Interviewer: The target is glutaredoxin from a Chlamydiia bacterium: MEDEHRPILILYYSPSCPFSRKVLDFIESQKLEIPLKNIEEDPNSSEELLHLGGKSQVPCLFIDGKPLYESQDIIDWLSEKKDLLK

The starting antibody Fv, with heavy (HC) and light (LC) chains each numbered sequentially, is: VH: EVQLVESGGGLIQPGGSLRLSCAASGFTFSDYLMSWVRQAPGKGLEWVSVINDDGSSYYADSVKGRFTISRDNSKNTLYLQMSSLRAEDTAVYYCARNDYFYFSYWGQGTMVTVSS VL: DIQMTQSPFTLSASVGDRVTITCRASQSIYILLNWYQQKPGKAPKLLIYAARRLQSGVPSRFSGSESGTDFTLTISSLQPEDFATYYCQQGFSLPWTFGQGTKVEIK

Computed backbone of the complex, before any changes:
């Protein structure tokens, strides 16, 4: 449909990764609801990230199936799109 | 027009090998994940394998170690090398383009029959 | 693995009826649920992705909804061309999995 539709999001993260926690804190502060995959609790999530995203680096936000890496880039994208996500 | 055309199906004995091909056109092949999905006669759909644009791949447990998915981006072609075939591998095999988490376009399928 | 349990397995209905097909996920898949239509002798065709989003070219009589892990495909007024088998598929976790299908038969 149009660009105004809410994008389909999945965030891959690790609770022990400070960069992941930075993204999670931002999500909570903005009261966003985003599907989460914890790669420490689910070994298959790490393999998914590697095989669908190309590398196992976290945090990684899939946006309509395309990976966006780097915590600050993820936060910037979420901040830019927050009205569409609420 | 997106087109996916499978070929290489046929009758094979248990334990045999077969290679399926899928010729893709109408889109930039290297930009997409590609999958094989199969359907046994009179049964439902089963996802088999997916491959990323860089060759990274993942398999359903039922085929892991026996099937190898591959792609040649210069030829716009997806492959499935099947080995150690079993009767339960009998199915129509569909080539599918992944638009992320869903299968937006499908080929017409190629039939693989594994029988003595 | 996430199991998708689809019901009913077979459904008989008349032209004009409202038809509802359900699919339950064995765990949360958020909205990452897709619906496909398959007519006899043909490949599946995407109808709905992300629970509610209608694929281009699909008639508006098709709609999707969700509540928790329960997902519904609705055909508001069944047409003769809607005789087909319908599959749900979760796109949240590998391995991607399908429901077992619902065959819709026109009385």
């Amino acid at each position: 449909m149009e660009d105004e539709h809410r994008p389909i999001l999945i965030l891959y993260y690790s609770p022990s990764c400070p960069f992941s926690r930075k993204v999670l804190d931002f999500i909570e502060s903005q009261k966003l609801e985003i599907p989460l995959k914890n790669i420490e609790e689910d070994p298959n999530s790490s393999e998914e990230l590697l095989h669908l995203g190309g590398k196992s680096q976290v945090p990684c936000l899939f946006i309509d199936g395309k990976p966006l890496y780097e915590s600050q880039d993820i936060i910037d994208w979420l901040s830019e799109k927050k009205d569409l996500l609420k | 027009e997106v087109q996916l055309v499978e070929s290489g199906g046929g009758l094979i004995q248990p334990g045999g090998s077969l290679r399926l091909s899928c010729a893709a056109s109408g889109f930039t092949f290297s930009d997409y994940l590609m999958s094989w999905v199969r359907q046994a006669p009179g049964k439902g759909l089963e996802w088999v394998s997916v491959i990323n644009d860089d060759g990274s791949s993942y398999y359903a447990d039922s085929v892991k170690g026996r099937f190898t998915i591959s792609r040649d981006n210069s030829k716009n072609t997806l492959y499935l090398q099947m080995s150690s075939l079993r009767a339960e591998d009998t199915a129509v095999y569909y080539c599918a383009r992944n638009d992320y988490f869903y299968f937006s376009y499908w080929g017409q399928g190629t039939m693989v029959t594994v029988s003595s | 693995d996430i199991q998708m349990t689809q019901s009913p397995f077979t459904l008989s209905a008349s032209v004009g009826d409202r038809v509802t097909i359900t699919c339950r996920a064995s765990q949360s898949i958020y909205i990452l649920l897709n619906w496909y239509q398959q007519k006899p002798g043909k490949a599946p065709k995407l109808l709905i992705y992300a629970a509610r989003r209608l694929q281009s070219g699909v008639p508006s009589r098709f709609s999707g909804s969700e509540s928790g892990t329960d997902f519904t495909l609705t055909i508001s007024s069944l047409q003769p061309e809607d005789f087909a088998t319908y599959y749900c598929q979760q796109g949240f976790s590998l391995p991607w999995t399908f429901g077992q299908g619902t065959k819709v038969e026109i009385k």

Designer: All structures and effects on binding here come from computational prediction rather than laboratory measurement.

Interviewer: Is the variant with HC F101K and LC R53L predicted to be a poorer binder than the starting design?

Designer: Yes, far poorer, so the start remains our template. HC F101 in CDR-H3 originally rests against target I8 and G65, while LC R53 in CDR-L2 touches I8 and hydrogen-bonds to the target's R6 backbone. The variant has no reliable docking position. Putting charge beside greasy I8 or removing that hydrogen bond could each be responsible.

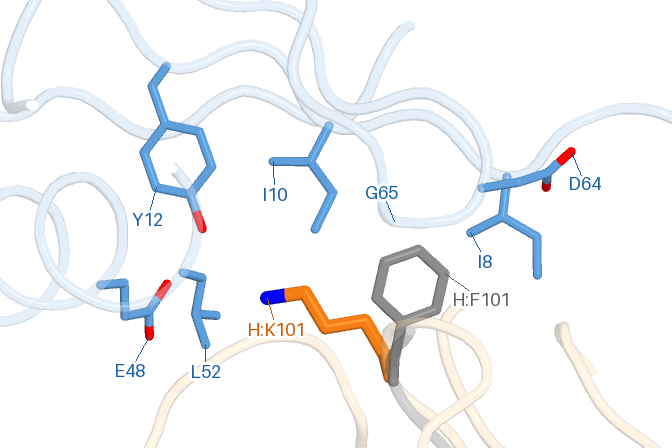
HC F101K near target I8, I10, D64 and G65, with the old side chain gray, the new one orange and target residues blue. The close-ups each come from a single predicted structure, whose polar contacts are dashed; only those that persist from model to model count as bonds in the text.

Interviewer: I only have budget for variants that improve predicted binding. Does HC Y100W qualify?

Designer: It qualifies; predicted binding goes up, and this becomes the template. The CDR-H3 tyrosine lies against target D64 and G65. Tryptophan keeps those contacts and also reaches I8, L9, I10 and F62, so covering that hydrophobic patch probably explains the gain. HC S56 also acquires a hydrogen bond to target H51.

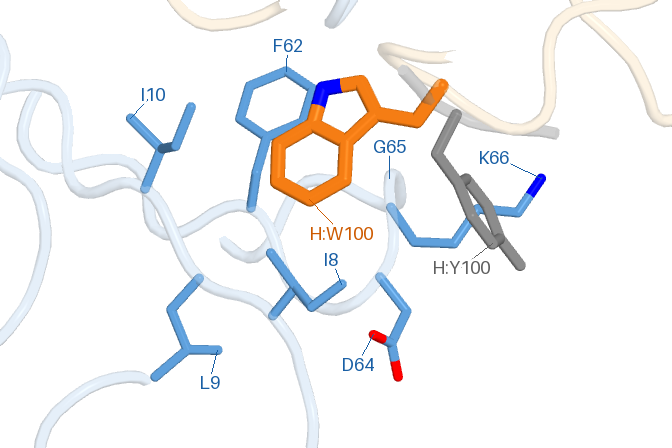
HC Y100W with target I8, L9, I10, F62, D64 and G65.

Interviewer: Where does LC L94S land relative to the template?

Designer: Above it in predicted binding, so we carry it forward. This CDR-L3 leucine contacts E48 and L52 on a target helix, and its backbone hydrogen-bonds to E48. Serine gives up L52 but adds a side-chain hydrogen bond to E48 and a backbone one to target N44. A small hydroxyl seems better suited to these polar neighbors.

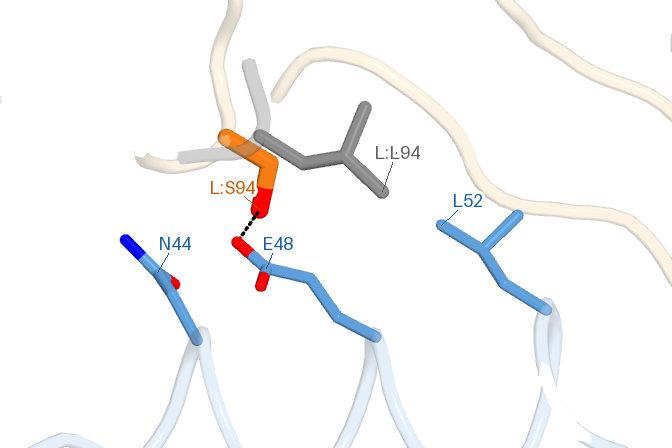
LC L94S with target N44, E48 and L52.

Interviewer: How should LC Y30M be ranked against the template?

Designer: Far below it, by prediction. Both side chains touch target P35 from CDR-L1, but a flexible methionine may cradle proline less well than a flat ring does. Elsewhere, HC S56 loses its hydrogen bond to target H51, LC S94 loses its bond to N44, and HC W100 leaves L9.

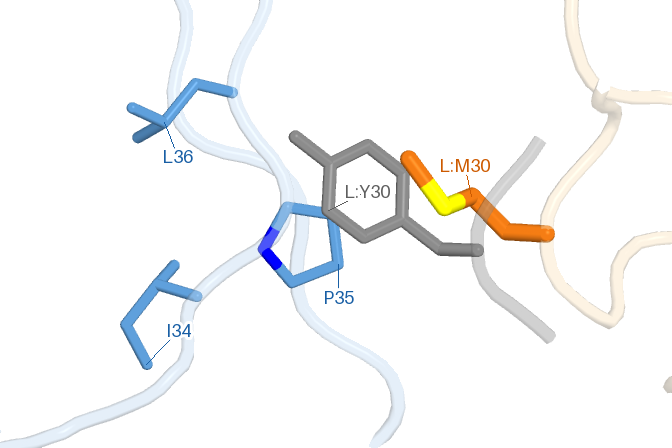
LC Y30M with target I34, P35 and L36.

Interviewer: Tell me what HC Y58I with LC S93G does to affinity.

Designer: The pair raises predicted affinity, and both edits join the template. In CDR-H2, HC Y58 lies against target E47 and H51, whereas isoleucine contacts E48, H51 and L52. HC S56 also settles against H51. LC position 93 only grazes the target, as either serine or glycine. Better hydrophobic packing on the helix is plausible, but neither edit can take the credit alone.

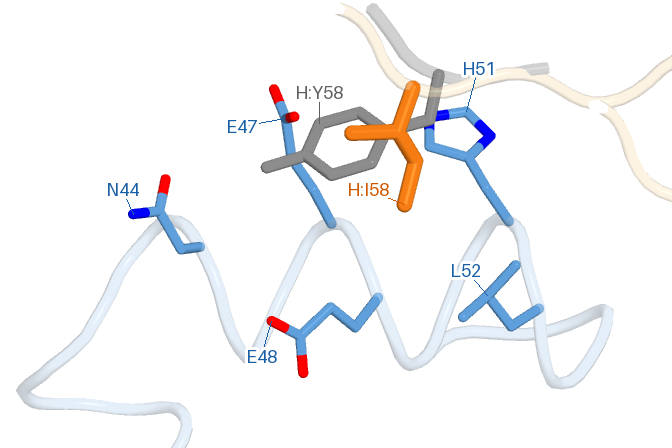
HC Y58I with target E47, E48, H51 and L52.

Interviewer: Is the variant with HC V50A and LC A50S a poorer binder?

Designer: Yes, it is predicted to be much poorer. HC position 50 only skims target L52 either way, while the LC serine presses closer to target I8 than alanine does. Contacts shuffle: HC W100, for example, trades target I8 and L9 for Y12. A hydroxyl beside I8 or lost support from valine might disturb the fit.

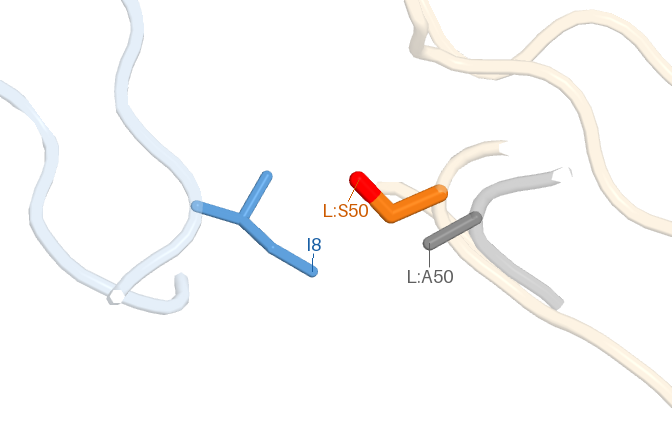
LC A50S with target I8.

Interviewer: Does HC W100M earn a place in my budget?

Designer: It doesn't; predicted binding is about flat, so tryptophan stays. Methionine keeps target F62 and G65 and adds Y12, but lets go of I8, L9, I10 and D64. In possible compensation, HC F101 reaches target I10 and the HC D31 backbone bonds to K66. I infer that hydrophobic reach toward F62, which the original tyrosine lacks, matters more than a ring.

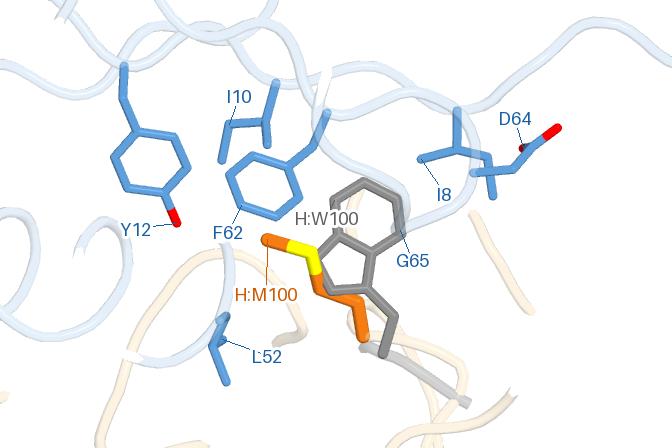
HC W100M with target I8, I10, Y12, F62, D64 and G65.

Interviewer: Where does HC S57E with LC G93D land?

Designer: Far below the template in the prediction. HC position 57 remains at the fringe of target H51. Unlike the glycine, LC D93 forms a salt bridge with target K37, but it also sits near acidic D42 and E48. Repulsion may outweigh the bridge, although the HC glutamate could contribute too.

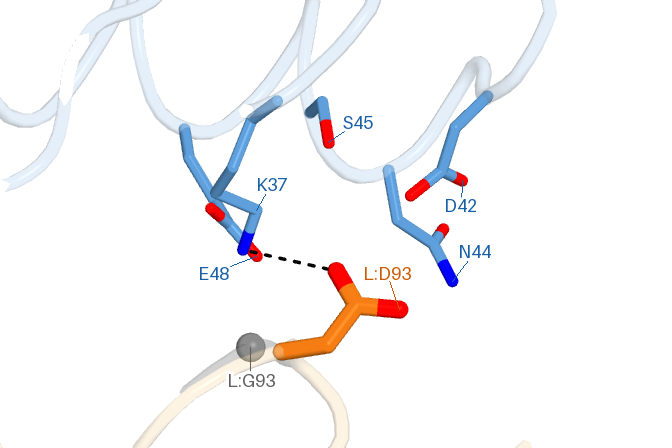
LC G93D with target K37, D42, N44 and E48.

Interviewer: How should HC N52V with LC R53N be ranked?

Designer: Below the template in predicted binding. HC N52 in CDR-H2 hydrogen-bonds to the backbone of target H51 and L52; valine merely leans on L52, and HC L33 loses its hold there. LC R53 bonds to the backbone of target D3 and R6 and lies against E4 and I8, while the shorter asparagine makes no lasting contact. Either loss could matter.

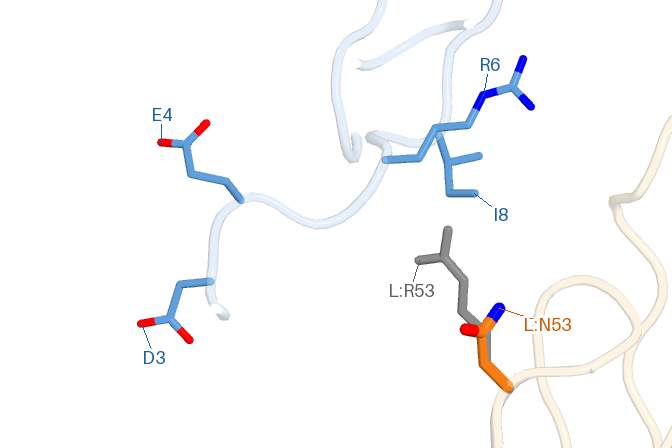
LC R53N with target D3, E4, R6 and I8.

Interviewer: Tell me what HC N52S with HC I58V does to affinity.

Designer: It lowers predicted affinity sharply. Serine loses the asparagine's bonds to the target's H51 and L52 backbone, and valine keeps H51 but no longer reaches E48 or L52. HC L33 also leaves L52, though HC S56 gains a bond to the H51 backbone. Shortening both side chains probably loosens the grip on this helix.

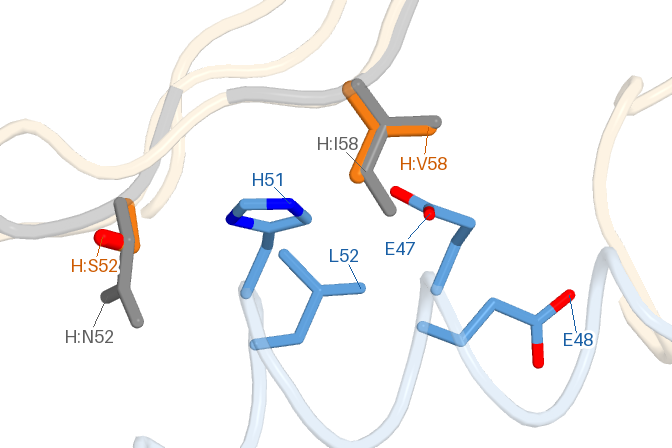
HC I58V and HC N52S with target E47, E48, H51 and L52.

Interviewer: Is the variant with LC I31F and LC G93E a poorer binder?

Designer: Yes, far poorer in the model. In CDR-L1, phenylalanine contacts target I8 and P35, where isoleucine only brushes I8. Glutamate, however, brings negative charge near target D42 with no salt bridge in return. That echoes the aspartate at this position, but both acids come with a second edit, so repulsion remains an inference.

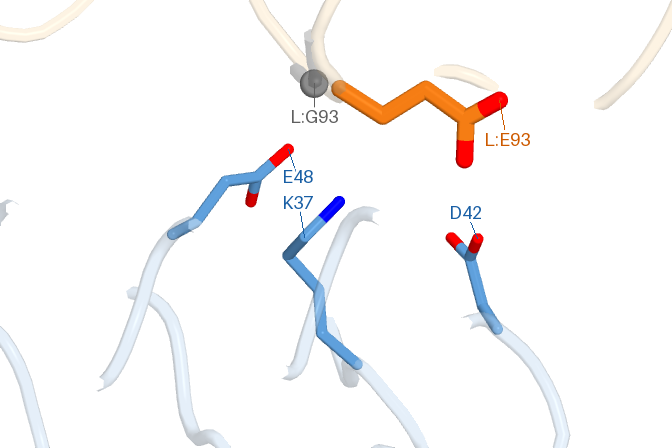
LC G93E with target K37, D42 and E48.

Interviewer: Would LC F92V qualify for my budget?

Designer: It wouldn't; predicted binding goes down. This CDR-L3 position keeps its backbone hydrogen bond to target K37, but valine loses the ring's packing against that lysine. LC Y30 gains a bond to the target's L36 backbone, apparently too little to compensate. The hydrocarbon stretch of lysine seems to reward a broad partner.

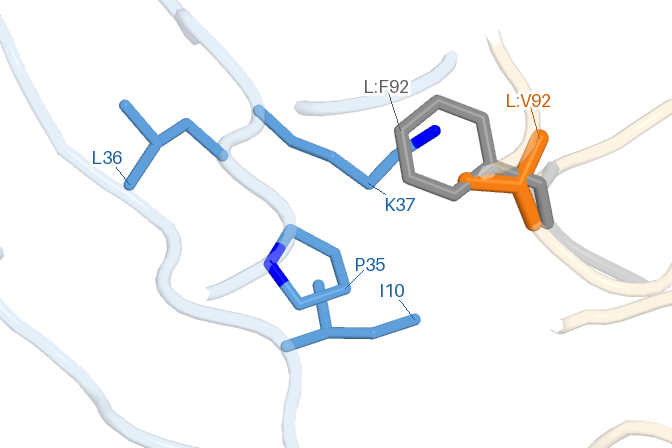
LC F92V with target I10, P35, L36 and K37.

Interviewer: Where does LC R53W land?

Designer: Far below the template, as modelled. Tryptophan touches only target H5, giving up arginine's bonds to the D3 and R6 backbone and its contact with E4 and I8. Bulk seems no substitute for a long, positive hydrogen-bond donor beside this acidic end of the target.

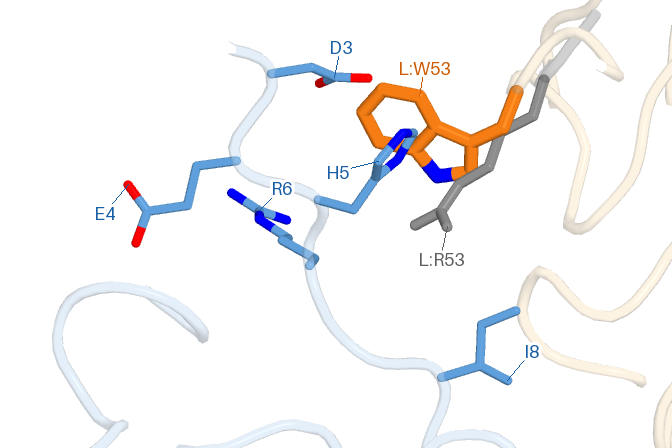
LC R53W with target D3, E4, H5, R6 and I8.

Interviewer: How should HC L33V with HC S56L be ranked?

Designer: Far below the template in predicted binding. Valine in CDR-H1 falls short of target L52, which HC L33 reaches. Leucine at HC 56 still touches target H51 but cannot make serine's hydrogen bond. HC D53 gains a salt bridge to target K66, yet HC W100 and LC R53 both slip off I8. The two edits' shares can't be separated.

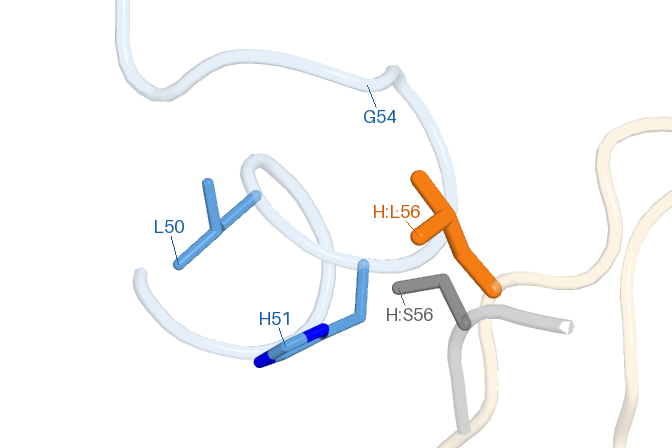
HC S56L with target L50, H51 and G54.

Interviewer: Tell me what LC R53S does to affinity.

Designer: It lowers predicted affinity, though less than tryptophan does. Serine keeps none of arginine's contacts with target D3, E4, R6 and I8. As a lone edit, it shows that the model values the arginine itself, probably for its reach and hydrogen bonding.

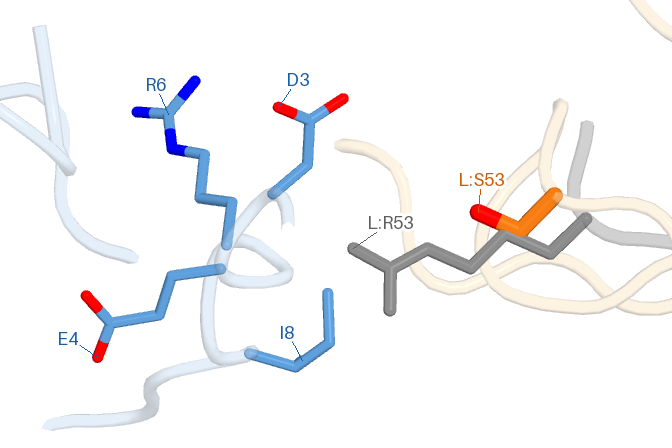
LC R53S with target D3, E4, R6 and I8.

Interviewer: Is the LC Y30F variant a poorer binder?

Designer: No, it is predicted to be about equivalent, and the template keeps tyrosine. Both rings rest on target P35. Given the large drop with methionine, the aromatic ring appears to matter while the hydroxyl is dispensable.

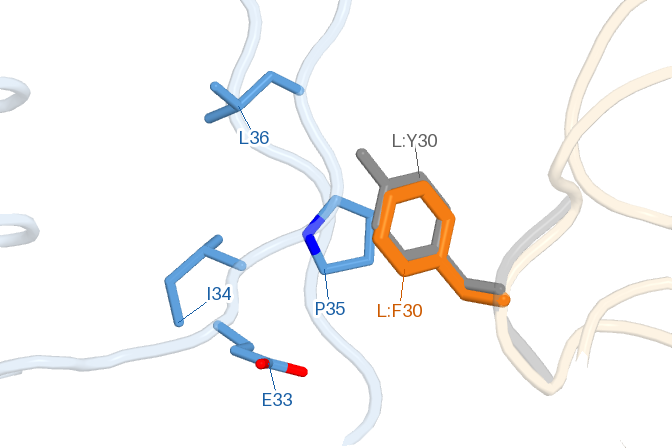
LC Y30F with target E33, I34, P35 and L36.

Interviewer: Which design comes out best overall?

Designer: The one carrying HC Y58I, HC Y100W, LC S93G and LC L94S. It has a confidently modelled interface and far better predicted binding than the start: VH: EVQLVESGGGLIQPGGSLRLSCAASGFTFSDYLMSWVRQAPGKGLEWVSVINDDGSSIYADSVKGRFTISRDNSKNTLYLQMSSLRAEDTAVYYCARNDWFYFSYWGQGTMVTVSS VL: DIQMTQSPFTLSASVGDRVTITCRASQSIYILLNWYQQKPGKAPKLLIYAARRLQSGVPSRFSGSESGTDFTLTISSLQPEDFATYYCQQGFGSPWTFGQGTKVEIK

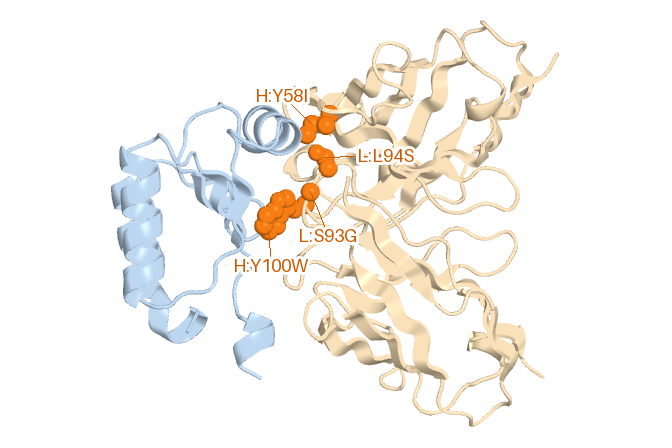
The final complex, with the target pale blue, the binder pale orange and side chains that differ from the start as orange spheres.

Interviewer: So what does this target want from a binder?

Designer: The predictions favor a long hydrophobic side chain, tryptophan or methionine, at HC 100, reaching the target's F62 patch. Along the target helix from N44 to L52, they favor a small hydrogen-bonding serine at LC 94. The best design also grips that helix with hydrophobic HC L33 and I58 and polar HC N52 and S56, though these are judged only in paired edits.

Elsewhere, the predictions favor an aromatic ring at LC 30 against target P35, phenylalanine at LC 92 against K37, and arginine at LC 53 for the D3 and R6 backbone. They disfavor replacing that arginine or trading those rings for methionine and valine, respectively. More tentatively, they argue against acids at LC 93 near target D42, new polar groups beside target I8, and shorter side chains facing target H51 and L52.